# Side-chain swaps in an antibody Fv against a GNAT acetyltransferase

The target is an acetyltransferase (GNAT) family protein from Flavobacteriaceae.

Target sequence: MTTTTINQFAIKGLGLRSMDKLIHFVKQLNPNKTEELLRNRLSQMLGFDNYQCFGFYKEDKLIGMIGCWTFIKIYSGKQLAIDNVIIDAHLQSKGYGTQLLNLIETWAKNNKYESIELDAYLANNRAHKFYFGRGHKILGFHMYKKLQ

Starting Fv, numbered sequentially along each chain: VH: EVKLHQSGAELVNPGASVKISCKAPGYFFTSLVIEWVKQRPGHGLEWIGEILALNGTTNYNEKFKDKATFTADTSSNTAYMQLSSLTSDDSAVYYCAKITRGYWGQGTTVTVSS VL: DIELTQSPSSMYASLGERVTITCKASQDVYRLLNWFQQKPGKSPKTLIYHASNLADGVPSRFSGSGSGQDYSLIISSLEFEDMGIYYCLQLYSVPSTFGGGTKLELK

A model of the two together, with the target as the first chain:
């Protein structure tokens, strides 16, 4: 297992020891949740066998993260399910999202993944344009119901 | 559920090296963080360090950085700890674990003789 | 390194009794604290992970609580099989560190 590097950009696996760094990014995506709640949830996620977190680096500087689940799905085989893609807000719109997804796709292909899936919120038009531009297709709707 | 299976007991001479294996069956080996722990009779437990199977990133306890070396082989779903320059202080039971969810290997006894 | 101080270091308790074991960290460990049991000659068995989550296969009489520097393991009604040594472990900072243990013996 090695760090994936392309043109001074890299992804590197991050675990529980990097919680303080990861929480910096997770809070940007979840501004209405307390830090305590987010730490608890991320620590539980990092405890699962099929969840892995990558830091996104430019020249050894951590500038983003991507969280991924691995599933076997009847319809799609071995799937990488991306649930968190975060690049620091002040660095967005500079092509860094493209570099991150290129690194992740390279890693996924090398690890025999058959597909990559993600959800983007309906209001996030910039994400829709970005992922369509990368060849993603809409498969269906994400249906949510709060139980607690 | 992940189960961790360690290699068997070792009887070794002072100054030698030993390599302990920790096999984690399955599909999700690359997402595991494998921890290594030392336990001597009458002593508490000592954390030796960890390896992230995903990319081989290691974190060592400074006390053990010149003693222990971690590797992981994704093709066999096996993590390894090599202990070098063995002395009587290295005689112990060694565990691998996925401590974040509480899975422990069965332990490997290393005895450094004569 | 983060020091973990367990209390008590040993204790006797009766079947059915509520038992509380505490672990004080020298700094905030952000609930990244596990509890495990070890019986003589056996490998450790995790009871509680990340302060309060019950590990798979562990009876519901075990529970954990705490935050910051102060954590507790609770056995609501002691059973014969609960004899052994209990440890806390922090996962927040490298190196991970262990408490000194609490030996639990039945009266």
């Amino acid at each position: 297992m090695t760090t994936t590097t392309i043109n001074q950009f890299a992804i590197k696996g991050l675990g529980l020891r990097s919680m303080d760094k990861l929480i910096h990014f997770v809070k940007q995506l979840n501004p209405n949740k307390t830090e305590e709640l987010l730490r608890n949830r991320l620590s539980q996620m990092l405890g699962f066998d099929n969840y892995q977190c990558f830091g996104f680096y430019k020249e050894d500087k951590l500038i983003g993260m991507i969280g991924c689940w691995t599933f076997i799905k009847i319809y799609s085989g071995k799937q990488l399910a991306i649930d968190n893609v975060i690049i620091d807000a002040h660095l967005q719109s500079k092509g860094y999202g493209t570099q991150l997804l290129n690194l992740i796709e390279t890693w996924a292909k090398n690890n025999k993944y058959e597909s990559i899936e993600l959800d983007a919120y309906l209001a996030n038009n910039r994400a829709h344009k970005f992922y369509f531009g990368r060849g993603h297709k809409i498969l269906g709707f994400h249906m949510y119901k709060k139980l607690q | 559920e992940v189960k961790l299976h360690q290699s068997g007991a070792e009887l070794v001479n002072p100054g030698a090296s030993v390599k302990i294996s920790c096999k984690a069956p399955g599909y999700f080996f690359t997402s595991l963080v494998i921890e290594w722990v030392k336990q001597r009779p009458g002593h508490g437990l000592e954390w030796i360090g960890e390896i992230l199977a995903l990319n081989g990133t290691t974190n060592y306890n400074e006390k053990f950085k010149d003693k222990a070396t971690f590797t992981a082989d994704t093709s066999s779903n096996t993590a390894y700890m090599q202990l070098s320059s063995l002395t009587s202080d290295d005689s112990a039971v060694y565990y691998c674990a996925k401590i974040t969810r509480g899975y422990w290997g069965q332990g490997t006894t290393v005895t450094v003789s004569s | 390194d983060i020091e973990l101080t367990q209390s008590p270091s040993s204790m006797y308790a009766s079947l059915g009794e509520r038992v509380t074991i505490t672990c004080k960290a020298s700094q905030d460990v952000y609930r990244l604290l596990n509890w495990f049991q070890q019986k003589p000659g056996k490998s450790p068995k995790t009871l509680i992970y990340h302060a309060s989550n019950l590990a798979d296969g562990v009876p519901s009489r075990f529970s954990g609580s705490g935050s910051g520097q102060d954590y507790s393991l609770i056995i609501s009604s002691l059973e014969f099989e609960d004899m052994g040594i209990y440890y806390c472990l922090q996962l927040y900072s490298v190196p991970s560190t262990f408490g000194g243990g609490t030996k639990l013996e039945l009266k």

All structures and binding effects described here are computed predictions, not measurements.

## 1. Light-chain Leu32 to Pro

Problem: How does a candidate fare with light-chain Leu32 to Pro, in CDR-L1?

Solution: It is strongly disfavored by the calculation. In the parent, here the starting design, Leu32 rests against Leu16 in a target loop. The candidate has no reliable docked position. Proline probably cannot reproduce this hydrophobic pairing, and its ring may also distort the CDR backbone.

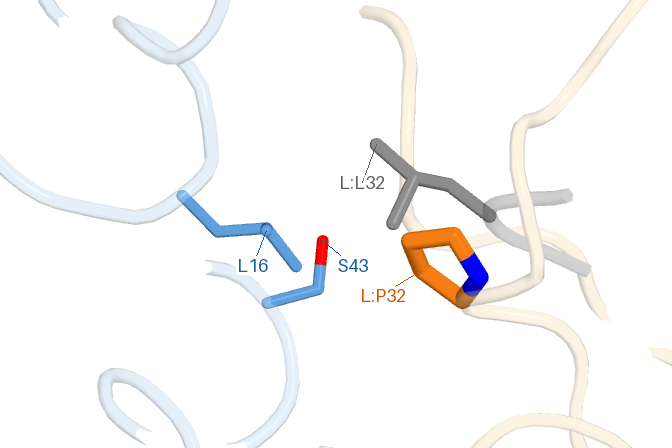
Light-chain Leu32 to Pro near target Leu16 and Ser43, with the old side chain gray, the new one orange and target residues blue. These views use one predicted model apiece and draw its polar contacts as dashes; the text follows the consensus of the predictions, so the two can differ.

## 2. Heavy-chain Lys98 to Leu

Problem: What follows from swapping heavy-chain Lys98 to Leu in CDR-H3?

Solution: The calculation disfavors this swap heavily. Lys98 forms a salt bridge with the target's loop residue Asp49, whereas the leucine candidate cannot be placed with confidence. Leucine offers the carboxylate neither a charge nor a hydrogen bond, which likely explains the loss.

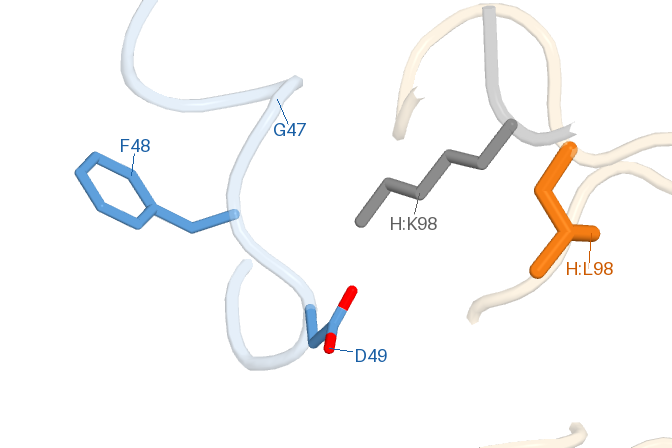
Heavy-chain Lys98 to Leu, with target Gly47, Phe48 and Asp49.

## 3. Heavy-chain Ser31 to Asp

Problem: What is the effect of heavy-chain Ser31 to Asp, in CDR-H1?

Solution: The candidate is disfavored by a wide margin. The parent's serine hydrogen-bonds to the backbone of target Asp49 and touches target Gln52. With aspartate, the binding geometry becomes uncertain. A plausible cause is that the swap removes a hydroxyl donor and brings negative charge close to an acidic target residue.

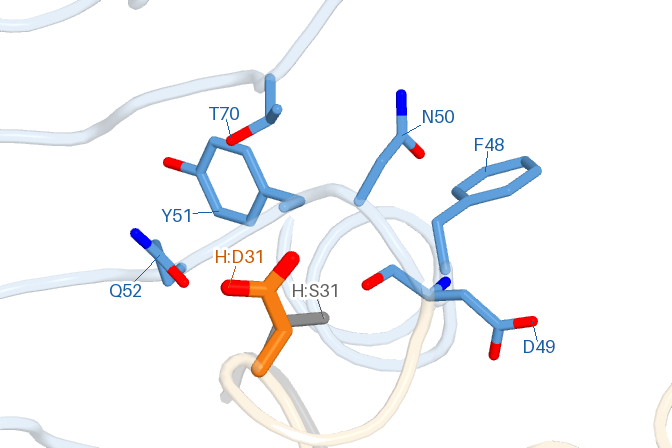
Heavy-chain Ser31 to Asp, laid onto the parent's pose, with target Asp49, Asn50, Gln52 and nearby residues.

## 4. Heavy-chain Phe28 to Met and Lys98 to Glu

Problem: How does the calculation treat heavy-chain Phe28 to Met in CDR-H1, combined with heavy-chain Lys98 to Glu in CDR-H3?

Solution: It strongly disfavors the pair. In the parent, Phe28 lies across target Asp49, Asn50 and Thr70, while Lys98 pairs with that same aspartate. No dependable complex emerges for the candidate. Glutamate would turn attraction into repulsion, and losing the lysine is already costly in candidate 2. The methionine's own effect cannot be separated out.

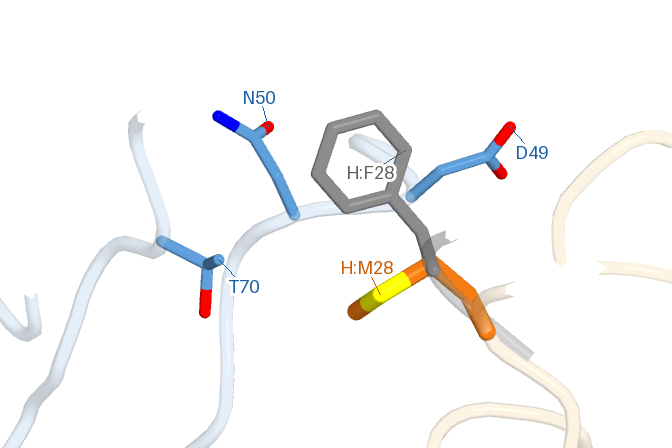
Heavy-chain Phe28 to Met, with target Asp49, Asn50 and Thr70.

## 5. Heavy-chain Arg101 to Asn

Problem: Where does heavy-chain Arg101 to Asn, in CDR-H3, leave the design?

Solution: The calculation is essentially indifferent, and the parent is kept. Arginine leans against target Gly47 at the end of a helix, while asparagine instead hydrogen-bonds to target Asp49. One contact seems to compensate for the other, so this position does not appear to need a positive charge.

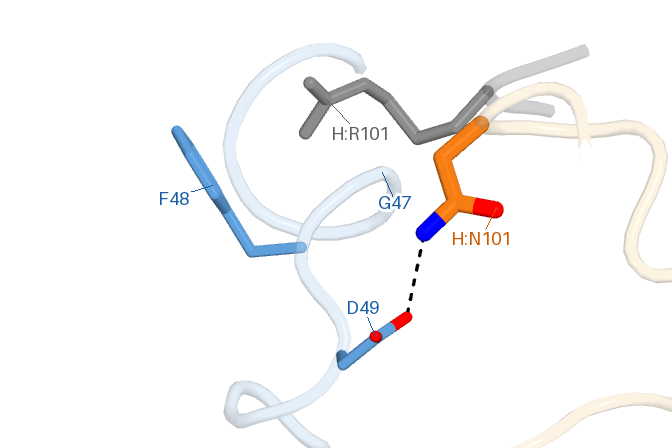
Heavy-chain Arg101 to Asn, with target Gly47, Phe48 and Asp49.

## 6. Heavy-chain Glu50 to Asn and Leu52 to Tyr

Problem: What happens when CDR-H2 takes both heavy-chain Glu50 to Asn and Leu52 to Tyr?

Solution: Together they are sharply disfavored. The parent's Glu50 lies against target Arg17 and forms a salt bridge with it, and Leu52 touches target Leu14 in the same loop. The candidate's placement is unresolved. Neutral asparagine gives up the charge pairing, and tyrosine adds bulk and a hydroxyl at a nonpolar contact. Either or both could be responsible.

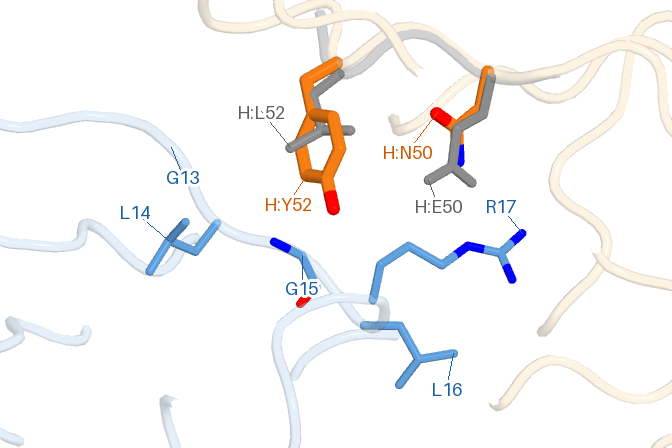
Heavy-chain Glu50 to Asn and Leu52 to Tyr, laid onto the parent's pose, with the target stretch from Gly13 to Arg17.

## 7. Light-chain Val94 to Leu

Problem: How does light-chain Val94 to Leu, in CDR-L3, compare with the parent?

Solution: This swap is disfavored by the calculation. Both side chains sit against target Arg17, so the contacts do not explain the difference. The longer leucine may simply fit less comfortably beside an arginine that is already closely surrounded.

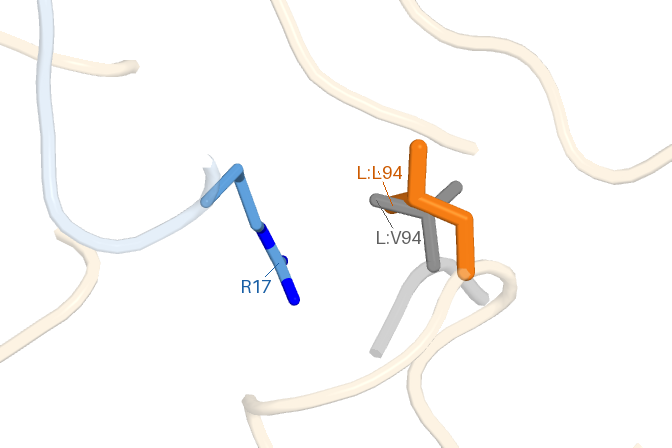
Light-chain Val94 to Leu, with target Arg17.

## 8. Heavy-chain Ala53 to Phe and Asn59 to Gln

Problem: What comes of pairing heavy-chain Ala53 to Phe with Asn59 to Gln, both in CDR-H2?

Solution: The calculation disfavors the combination severely. In the parent, Ala53 makes no lasting contact with the target and Asn59 only grazes target Arg17, yet the candidate finds no trustworthy binding mode. Those sparse contacts offer little explanation. Larger side chains might disturb the CDR's shape, but neither swap is tested alone.

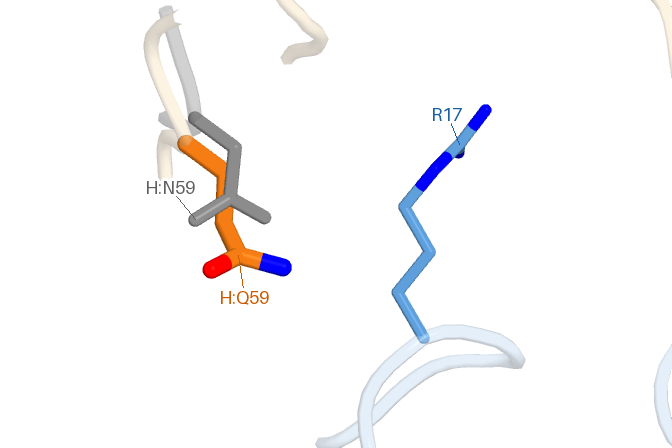
Heavy-chain Asn59 to Gln, with target Arg17.

## 9. Heavy-chain Leu54 to Met and Gly56 to Asn

Problem: What is the result of heavy-chain Leu54 to Met together with Gly56 to Asn, in CDR-H2?

Solution: The pair is favored by the calculation, and this candidate becomes the parent. Methionine keeps leucine's contacts with target Gly13, Gln52 and Phe54, all in strands, and with Trp107 in a helix. Its backbone also gains a hydrogen bond to Trp107. Position 56 stays clear of the target with either residue.

Nearby, heavy-chain Thr30 now meets target Trp107 and Asn111, and heavy-chain Ser31 meets target Asn50. Flexible methionine may settle more easily against the aromatic rings, or asparagine may alter the loop's shape, so the credit belongs to the pair.

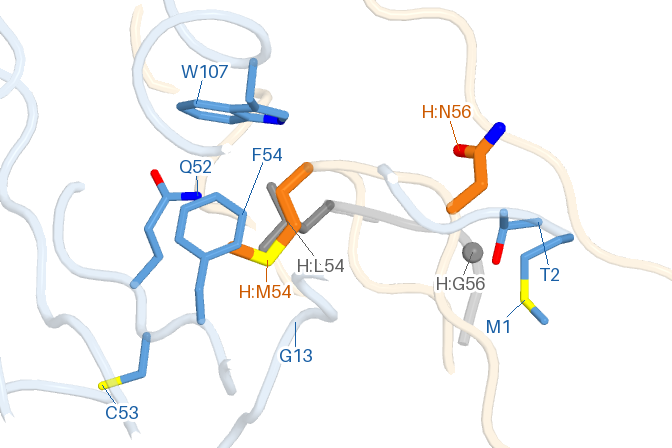
Heavy-chain Leu54 to Met and Gly56 to Asn, with target residues including Gly13, Gln52, Phe54 and Trp107.

## 10. Heavy-chain Phe28 to Tyr

Problem: How does the current parent respond to heavy-chain Phe28 to Tyr, in CDR-H1?

Solution: The calculation has no real preference, so the swap is not carried forward. Either ring lies against target Asp49 and Asn50, suggesting that the hydroxyl is tolerated but adds little. Elsewhere, heavy-chain Asn55 gains contact with target Lys12 and a hydrogen bond to the backbone of target Gly13, without a net benefit.

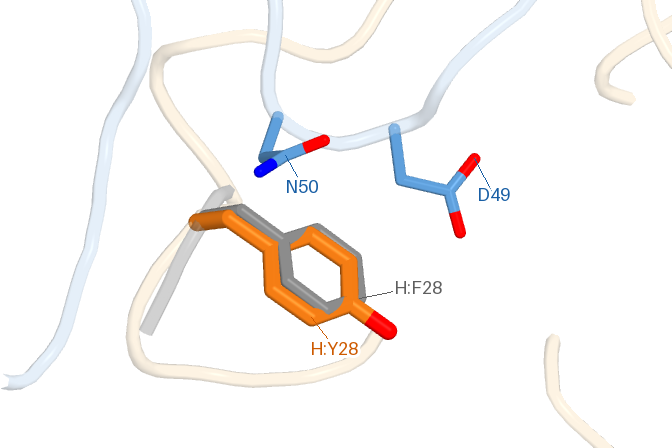
Heavy-chain Phe28 to Tyr, with target Asp49 and Asn50.

## 11. Light-chain Leu32 to Arg

Problem: What does light-chain Leu32 to Arg do in CDR-L1?

Solution: Arginine here is heavily disfavored. The parent's leucine meets target Leu16, but the candidate has no convincing docked arrangement. A long, charged side chain is a poor partner for a hydrophobic one. Since proline is also disfavored, the simplest inference is that leucine's nonpolar shape matters here.

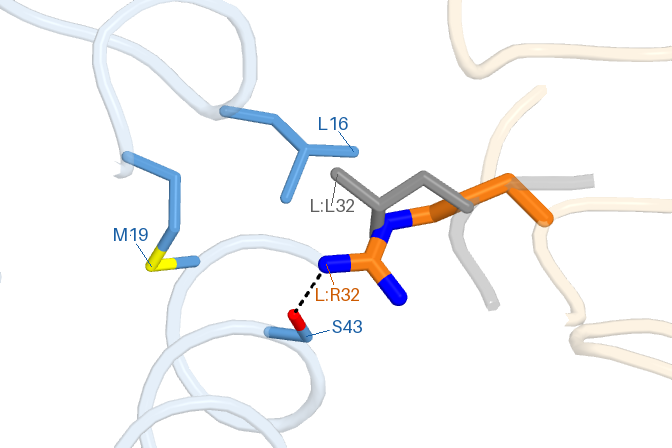
Light-chain Leu32 to Arg, with target Leu16, Met19 and Ser43.

## 12. Heavy-chain Leu52 to Phe

Problem: How does the design fare with heavy-chain Leu52 to Phe, in CDR-H2?

Solution: The calculation strongly favors it, making this candidate the new parent. Leucine covers target Gly13 and Leu14, and phenylalanine extends that coverage to Gly15. Glycines leave the backbone accessible, which probably suits a flat ring. Aromatic bulk alone is therefore an unlikely explanation for candidate 6, where the tyrosine hydroxyl and the loss of heavy-chain Glu50 remain suspects.

The surroundings shift too. Heavy-chain Phe28 regains target Thr70, and heavy-chain Thr57 reaches target Gly13. Heavy-chain Ser31 trades its bond to the target Asp49 backbone and its packing against target Gln52 for a hydrogen bond to Gln52. Light-chain Leu91 loses its backbone hydrogen bond to target Arg17.

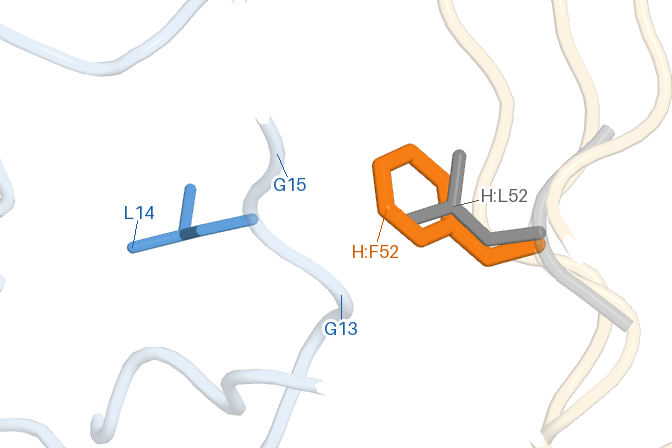
Heavy-chain Leu52 to Phe, with target Gly13, Leu14 and Gly15.

## 13. Heavy-chain Thr100 to Ala

Problem: What changes with heavy-chain Thr100 to Ala, in CDR-H3?

Solution: The candidate is neither favored nor disfavored, and the parent stands. Threonine rests on target Leu16, while the smaller alanine only brushes Leu16 and Gly47. The threonine contact apparently contributes little.

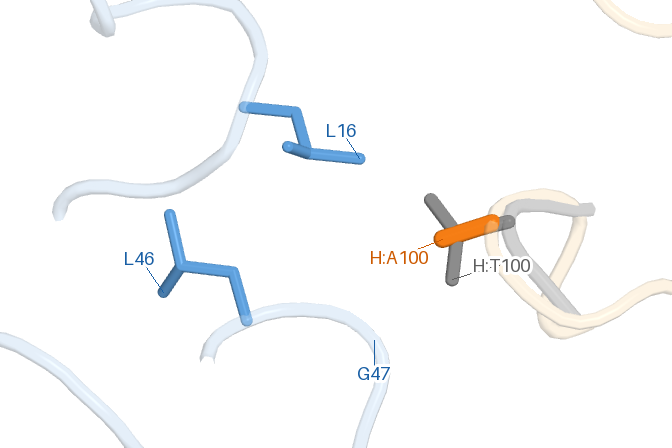
Heavy-chain Thr100 to Ala, with target Leu16, Leu46 and Gly47.

## 14. Heavy-chain Phe28 to Tyr and light-chain Ser96 to Gly

Problem: What is the outcome of heavy-chain Phe28 to Tyr in CDR-H1, alongside light-chain Ser96 to Gly in CDR-L3?

Solution: This pair is strongly disfavored by the calculation. Glycine loses serine's hydrogen bond to target Arg17. The ring at position 28 keeps target Asn50 but exchanges Thr70 for Asp49. In the heavy chain, Lys98 loses its salt bridge to target Asp49, Thr57 leaves target Gly13, and Thr100 leaves target Leu16. New contacts from heavy-chain Tyr27, Ser31 and Tyr103, to target Thr70, Gln52 and Asp49 respectively, do not appear to compensate.

Tyr28 alone makes little difference in candidate 10, so suspicion falls on the glycine. That comparison uses an earlier parent, however, and does not settle the matter.

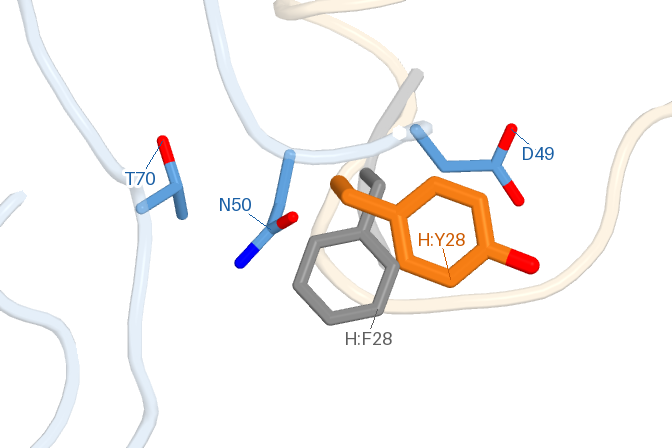
Heavy-chain Phe28 to Tyr, with target Asp49, Asn50 and Thr70.

## The resulting design

Candidate 12 is the best overall, carrying heavy-chain Leu52 to Phe, Leu54 to Met and Gly56 to Asn. The calculation favors it greatly over the start and models its interface with confidence.

Final sequence: VH: EVKLHQSGAELVNPGASVKISCKAPGYFFTSLVIEWVKQRPGHGLEWIGEIFAMNNTTNYNEKFKDKATFTADTSSNTAYMQLSSLTSDDSAVYYCAKITRGYWGQGTTVTVSS VL: DIELTQSPSSMYASLGERVTITCKASQDVYRLLNWFQQKPGKSPKTLIYHASNLADGVPSRFSGSGSGQDYSLIISSLEFEDMGIYYCLQLYSVPSTFGGGTKLELK

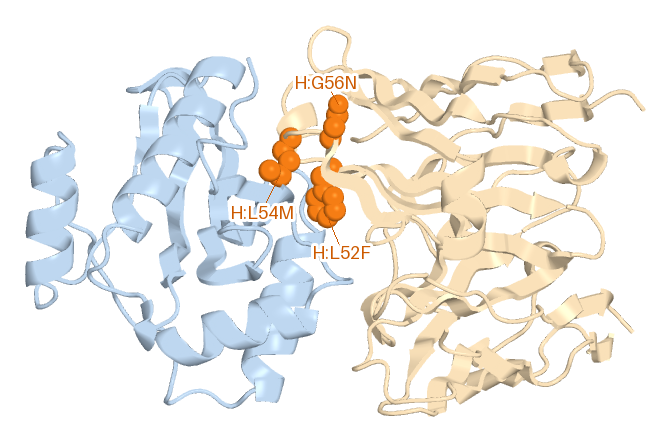
The final complex, with the target pale blue, the binder pale orange and side chains that differ from the start as orange spheres.

## What this target wants from a binder

The predictions favor complementary charges at two target loop residues. Arg17 pairs with heavy-chain Glu35 and Glu50, with a hydrogen bond from light-chain Ser96 and a compact valine at light-chain 94. Asp49 pairs with heavy-chain Lys98, and serine is preferred to aspartate at nearby heavy-chain 31.

They also favor well-fitted nonpolar side chains: phenylalanine at heavy-chain 52 over target Gly13 to Gly15, and leucine at light-chain 32 against target Leu16. Methionine at heavy-chain 54, beside target Phe54 and Trp107, is supported in combination with heavy-chain Asn56. There is more latitude at heavy-chain 28, 100 and 101, where tyrosine, alanine and asparagine are individually tolerated.

The predictions argue against removing heavy-chain Lys98, placing acid at heavy-chain 31, putting proline or arginine at light-chain 32, and lengthening light-chain 94 to leucine. Paired swaps also suggest caution about giving up heavy-chain Glu50 or light-chain Ser96, or enlarging heavy-chain 53 and 59 together.